Mutating a nanobody against aq_1583

The target is the PilZ domain of the uncharacterized protein aq_1583 from Aquifex aeolicus.

Target sequence: RRRTVRVEPDPANPVVVELKVDSYSIKTKAKDISETGVGVILEKDKPESAEVIDIIQKNPNSWFDLYVHLPKHGTAHAKGRVRNLSIEEEGIYIRIGFEAEYSKEDREKVRRYVFE

Starting nanobody, numbered sequentially along the chain: QVQLVESGGGLVQPGGSLRLSCAASGFTISDYYMTWVRQAPGKGPEWIAVIFSDLGILRTDSTKGRFTISRDNAKNTLYLQMTSLKPEDTALYYCAKSKKFRGPFDYRGPGTQVTVSS

A model of the two together, with the target as the first chain:
């Protein structure tokens, strides 16, 4: 099968994502996650959100460090690159694609979370 | 000299479509945030969509799914594709440039009128 499965974490058991963008370290909850990427929300009204969006837009090909804290499955580390942005009711949605070469151990943590 | 000239507005029936253009001169549009803004009579300005890179198109909730911002860098032209138009979309539509996301506009065009009426 070639279709990527996306799941939306249970709010009671959130997936926490740490996004490292230049000097900013943003801790937020995943709106959705798949084997190949994660979607996160930045708050519309926070100044750091605007600064992070500005950096992303001006560096569209840059890879950023992600730490994805998966309930019951540990923390996965990967480089991520932003694929698109959109305004959502909750804030600014950012879809981030994982690098293909992140570790097998970390990929397995994400896979188990998504399918289990 | 910086210039932004909008076109493509007009009178259209509800449910119709329009494509607005914003021809830019005096600067390269891909170097700036380019924004579509609308202003209906008696209301403050409402930003519609903004584009800087190919990563994303930031749209307001009121037009979500109906309006699409795009650009043609070779023609130095910004576009707004509008579909499923409603009477509440009636407004003056203009484009603007800025250096930072949600920063002040450096320049705005005179706009093109869109009127959605039976």
């Amino acid at each position: 099968r070639r279709r990527t499965v996306r799941v939306e974490p249970d709010p009671a058991n959130p997936v926490v994502v740490e996004l490292k963008v230049d000097s900013y370290s943003i801790k937020t909850k995943a709106k959705d996650i798949s084997e190949t990427g994660v979607g996160v929300i930045l708050e519309k009204d926070k100044p750091e959100s605007a600064e992070v969006i500005d950096i992303i837009q001006k560096n569209p090909n840059s890879w950023f460090d992600l730490y994805v804290h998966l309930p019951k499955h540990g923390t996965a580390h990967a480089k991520g690159r932003v694929r698109n942005l959109s305004i959502e009711e909750e804030g600014i949605y950012i879809r981030i694609g994982f690098e293909a070469e992140y570790s097998k151990e970390d990929r397995e943590k994400v896979r188990r979370y998504v399918f289990e | 000299q910086v210039q932004l000239v909008e076109s493509g507005g007009g009178l259209v029936q509800p449910g119709g479509s329009l494509r607005l253009s914003c021809a830019a001169s005096g600067f390269t549009i891909s170097d700036y945030y380019m924004t579509w803004v609308r202003q209906a009579p008696g209301k403050g300005p409402e930003w519609i969509a903004v584009i800087f890179s190919d990563l994303g198109i930031l749209r307001t909730d009121s037009t979500k799914g109906r309006f699409t911002i795009s650009r043609d860098n070779a023609k130095n032209t910004l576009y707004l594709q509008m579909t499923s138009l409603k009477p509440e979309d009636t407004a003056l539509y203009y484009c603007a440039k800025s250096k930072k996301f949600r920063g002040p506009f450096d320049y705005r065009g005179p706009g093109t009128q869109v009127t959605v009426s039976s």

Every structure and binding outcome here comes from prediction, and none has been measured.

Q: What happens when the binder takes S53K and L55I in CDR2, along with K100R in CDR3?

A: The calculation disfavors this variant. In the starting binder, Ser53 hydrogen-bonds to target Gln57, Leu55 rests against target Ile56, Pro60, Val82 and Leu85, and Lys100 forms a salt bridge with target Glu51. The variant cannot be placed reliably, so there are no new contacts to read and no single mutation to blame. The starting design is kept.

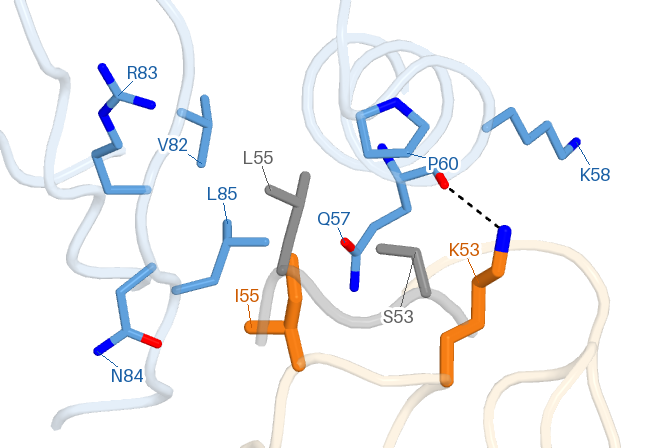
Binder mutations L55I and S53K, with old side chains in gray, new ones in orange, and target residues including Gln57, Pro60 and Leu85 in blue. In every panel, a dashed line is a polar contact in that particular model; the description keeps to bonds found in a majority of the models.

Q: How does S53T fare on its own?

A: It is predicted to be harmless, with no real gain. Threonine keeps serine's hydroxyl, its hydrogen bond to target Gln57 and its contact with Pro60, and adds some packing against Gln57. Meanwhile, binder Tyr33 loses its packing against target Asp54, and binder Leu55 parts from target Leu85. The mutation is not adopted here.

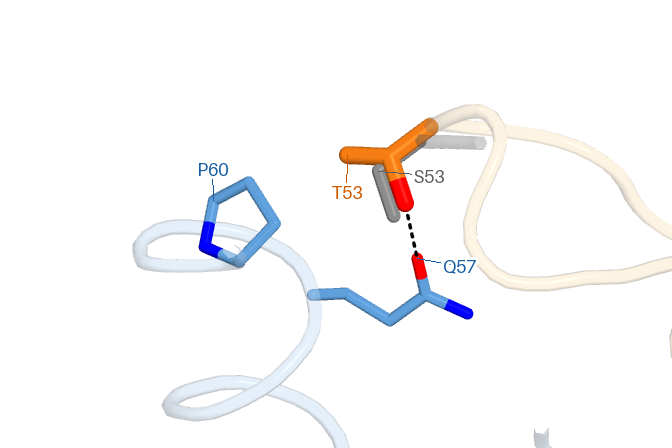
Binder mutation S53T beside target Gln57 and Pro60.

Q: And S53L, at the same position?

A: The modelled interaction gets weaker, and the mutation is dropped. No dependable complex emerges. Leucine is larger than serine and has no hydroxyl to offer target Gln57. Taken with the lysine and threonine variants, this suggests that the position suits a small polar side chain.

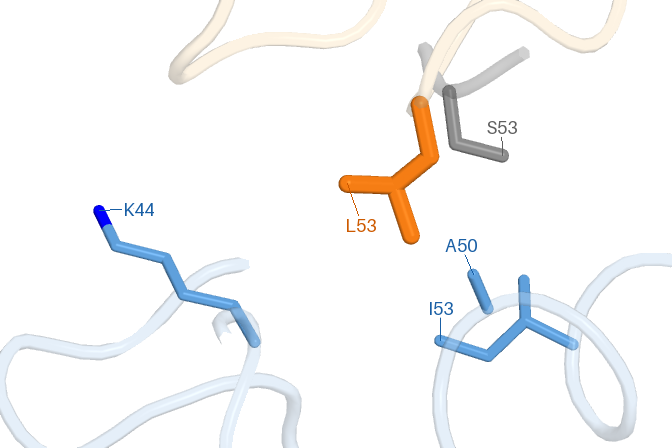
Binder mutation S53L with target Lys44, Ala50 and Ile53, the old binder laid onto the new pose.

Q: What comes of changing a stretch of CDR3 with K99E, K100H and F101W?

A: The calculation probably disfavors it, and the starting design stays. Originally, binder Lys99 makes a backbone hydrogen bond to target Lys58, Lys100 pairs with target Glu51, and Phe101 lies among target Ala50, Ile53, Asp54 and Ile92. Lost positive charge or an oversized ring could matter, but the variant's placement is too uncertain to tell.

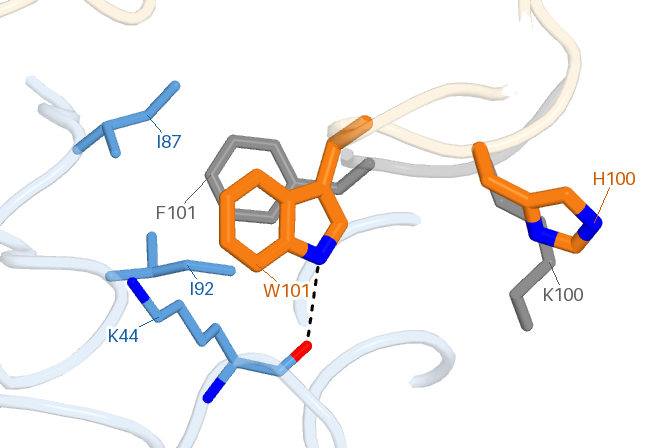
Binder mutations F101W and K100H with target Lys44, Ile87 and Ile92, the old binder overlaid on the new pose.

Q: Suppose CDR2 takes L55E alone?

A: This is predicted to be harmful and is set aside. The model finds no convincing arrangement for the pair. Binder Leu55 covers a nonpolar patch that includes target Val82 and Leu85, where a glutamate would presumably have to shed water without gaining a charged partner.

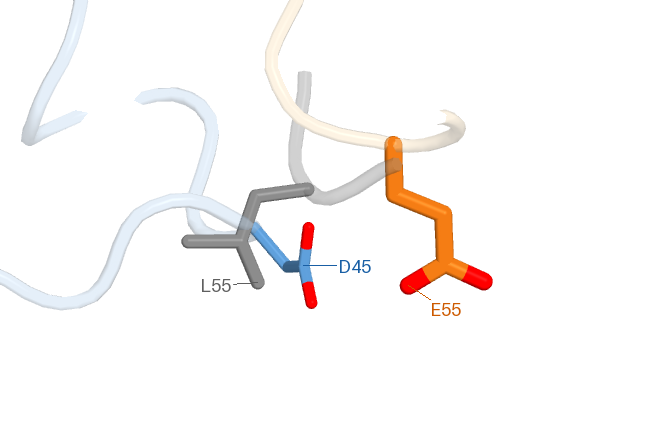
Binder mutation L55E with target Asp45, the old binder superimposed on the new pose.

Q: What about K100T with F101L in CDR3?

A: The pair is disfavored by the calculation and is not kept. Threonine cannot reproduce the salt bridge to target Glu51, and leucine offers less surface than phenylalanine to target Ile53 and Ile92. Either loss might be responsible, and there is no trustworthy structure to decide between them.

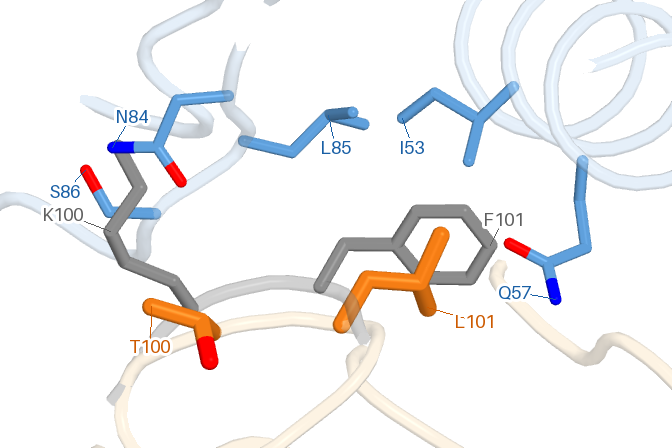
Binder mutations F101L and K100T with target residues including Ile53, Gln57 and Leu85, the old binder laid onto the new pose.

Q: How does the binder respond to Y33K in CDR1 plus K99D in CDR3?

A: The modelled interaction weakens, leaving the starting sequence as the best design so far. Binder Tyr33 hydrogen-bonds to target Asp54 and lies against Asp54, Gln57 and Lys58, a role that flexible lysine may fill poorly. The bond from binder Lys99 to target Lys58 uses the backbone, so the effect of aspartate is harder to guess. The new contacts cannot be assigned with confidence.

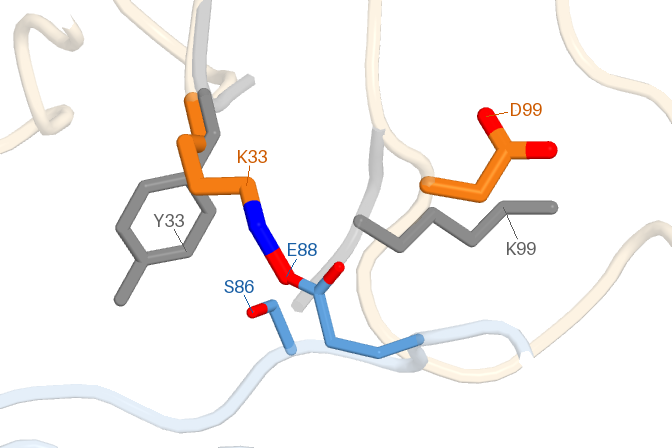
Binder mutations Y33K and K99D with target Ser86 and Glu88, the old binder overlaid on the new pose.

Q: What do D54G, L55I and L58E do together in CDR2?

A: They are predicted to be helpful, and this becomes the best design so far. Binder position 54 has no steady contact before or after. Ile55 leaves leucine's nonpolar patch and only grazes target Gln57. Glu58 trades leucine's packing along target Leu85 to Ile87 for a backbone-to-backbone hydrogen bond with Ile87.

Binder Ile57 now meets target Gln57 and Ser86, and binder Arg59 meets target Ile87. Binder Trp47 loses its contact with that isoleucine, and binder Lys99 and Phe101 lose backbone hydrogen bonds. Glycine's flexibility may help the loop settle along the target strand, but no mutation can be credited separately.

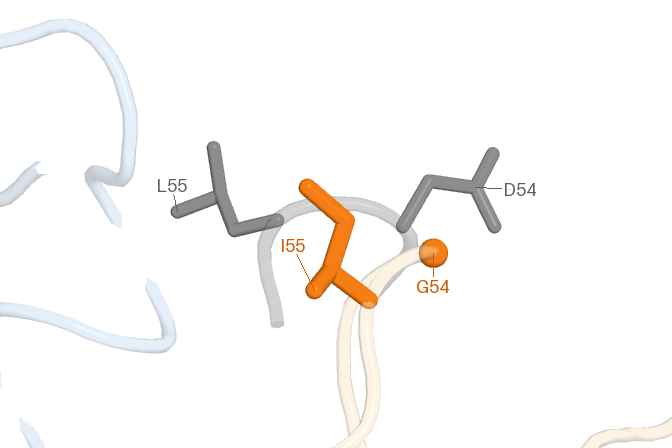
Binder mutations L55I and D54G, the old binder laid onto the new pose, with no target residue near enough to draw.

Q: From there, what is the effect of Y33T in CDR1 and R102V in CDR3?

A: The calculation strongly disfavors them, and neither is kept. No reliable complex is found. Binder Arg102 only brushes target Lys44 and Ala50, whereas Tyr33 hydrogen-bonds to target Asp54 and leans on Gln57. Threonine's much shorter reach is a plausible cause, though valine may contribute.

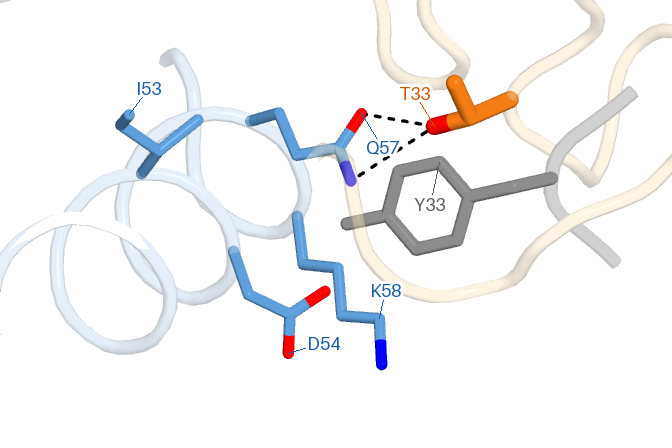
Binder mutation Y33T with target Ile53, Asp54, Gln57 and Lys58.

Q: What if the only mutation is R102F?

A: The modelled interaction gets stronger, giving a new best design so far. Where arginine skims the surface, binder Phe102 sits against target Lys44, Ala50 and Ile92. The gain belongs to this mutation, probably because an aromatic ring suits those nonpolar side chains and the hydrocarbon stem of the lysine.

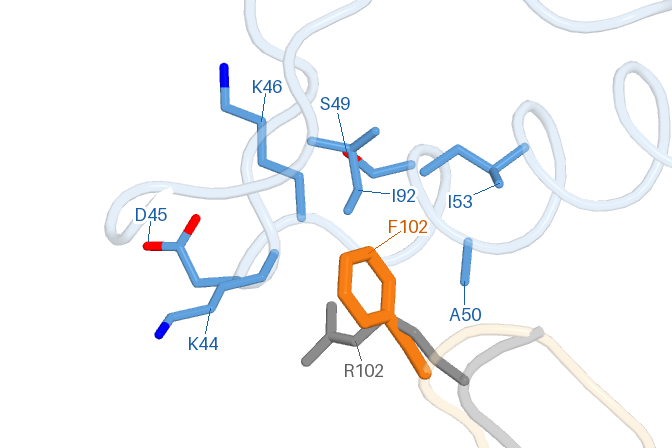
Binder mutation R102F among target residues including Lys44, Ala50 and Ile92.

Q: With Phe102 in place, how do S53T and G56N fare in CDR2?

A: They are strongly favored by the calculation, and both are carried forward. Binder Ser53 has only marginal contact with target Gln57 by this stage, while Thr53 hydrogen-bonds to its backbone. Binder Asn56 just reaches target Leu85, where glycine has no steady contact.

The backbones of binder Gly54 and Ile55 also gain hydrogen bonds to target Gln57, suggesting that the whole turn fits this helix residue better. Since S53T was neutral in the starting design, the gain may depend on Asn56, on the mutations adopted in between, or on both.

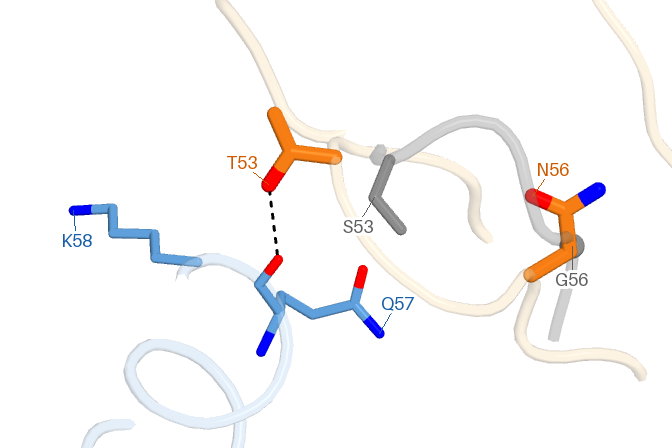
Binder mutations S53T and G56N with target Gln57 and Lys58.

Q: What follows from I55W in CDR2 and K100S in CDR3?

A: The combination is predicted to be harmful and is discarded. Binder Trp55 keeps isoleucine's contacts with target Gln57, Val82 and Arg83, spreads onto Ile56, Pro60, Asn84 and Leu85, and hydrogen-bonds to the Arg83 backbone. However, binder Ser100 loses the salt bridge to target Glu51, and, among other shifts, binder Tyr33 and Gly54 give up contacts with target Gln57. These losses may outweigh the extra surface that tryptophan covers.

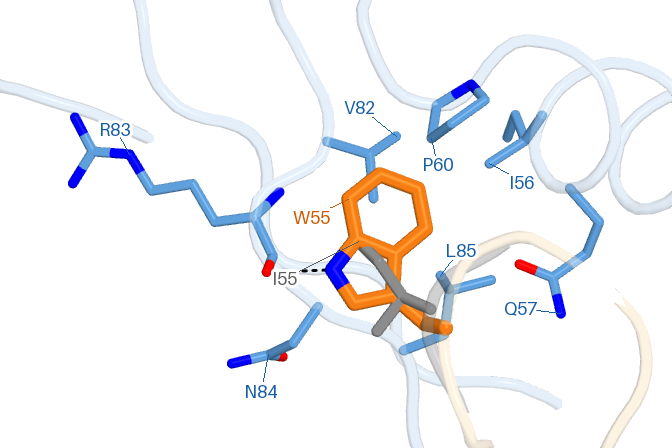
Binder mutation I55W with target residues including Pro60, Val82, Arg83 and Leu85.

Q: How about Y33V in CDR1 with F102Y in CDR3?

A: The modelled interaction gets much weaker, so the best design so far stands. Binder Val33 loses tyrosine's hold on target Asp54 and Gln57. Binder Tyr102 touches more of the target than phenylalanine does and hydrogen-bonds to the backbones of target Leu42 and Ile92. But the binder shifts, and its Thr53 and Gly54 lose their bonds to the backbone of target Gln57. Either mutation could drive that move.

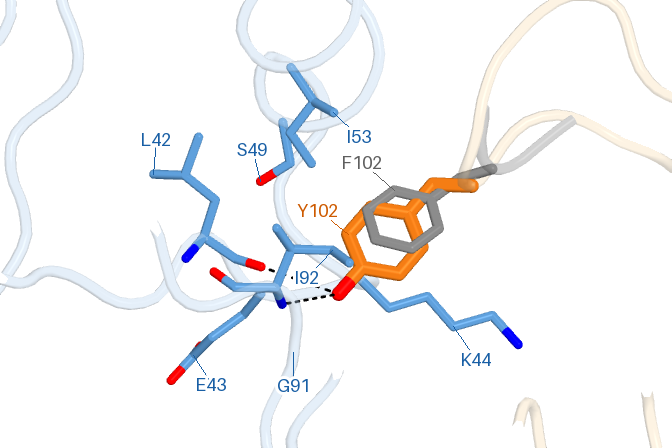
Binder mutation F102Y with target residues including Leu42, Lys44 and Ile92.

Q: What if G54D and I55L restore the starting residues at those CDR2 positions?

A: The calculation disfavors the reversal, and it is not kept. Binder Leu55 retains the backbone bond to target Gln57 and the contact with Val82, exchanging Arg83 for Pro60 and Leu85. Binder Asp54 loses glycine's backbone bonds to target Gln57, perhaps because it cannot easily adopt the same turn. The salt bridges from binder Arg59 to target Glu89 and from binder Lys100 to target Glu51 also disappear.

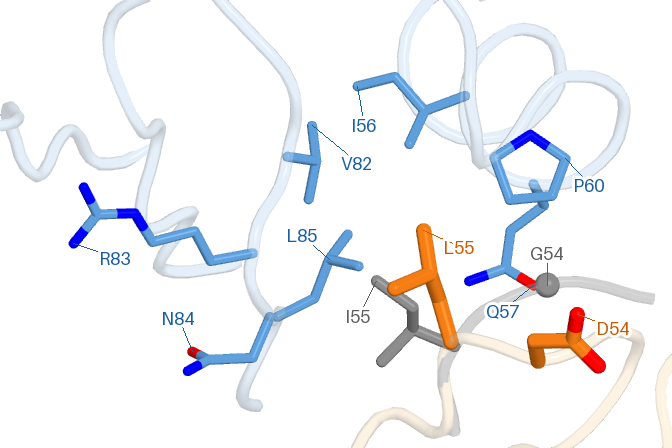
Binder mutations I55L and G54D with target residues including Gln57, Pro60, Val82 and Leu85.

The best design overall carries S53T, D54G, L55I, G56N, L58E and R102F. The calculation favors it far above the start and models its interface confidently.

Final sequence: QVQLVESGGGLVQPGGSLRLSCAASGFTISDYYMTWVRQAPGKGPEWIAVIFTGINIERTDSTKGRFTISRDNAKNTLYLQMTSLKPEDTALYYCAKSKKFFGPFDYRGPGTQVTVSS

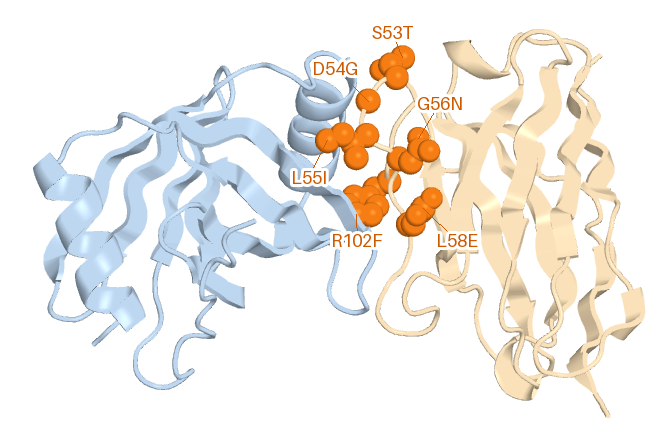
The final complex, with the target in pale blue, the binder in pale orange and side chains that differ from the start as orange spheres.

The predictions favor a binder whose CDR2 fits both the helix around target Gln57 and the strand around target Ile87. At the helix, they prefer a small hydroxyl side chain at binder position 53 and glycine at 54, accompanied by Ile55 and Asn56, with much of the bonding done by the backbone. Along the strand, binder Ile57 supplies nonpolar contact and Glu58 and Thr60 pair backbones with target Ile87, while binder Arg59 reaches target Glu89.

They also favor tyrosine at binder position 33 for target Asp54, lysine at 100 for target Glu51, and phenylalanines at 101 and 102 for the nonpolar surface around target Ala50, Ile53 and Ile92. Of these, only Phe102 is supported by a mutation made alone.

The calculations argue against bulk at binder position 53, a negative charge at 55, and combinations that replace Tyr33, Lys100 or Phe101. Extra contact from a larger side chain is not predicted to pay when the existing hydrogen bonds or salt bridges are lost along the way.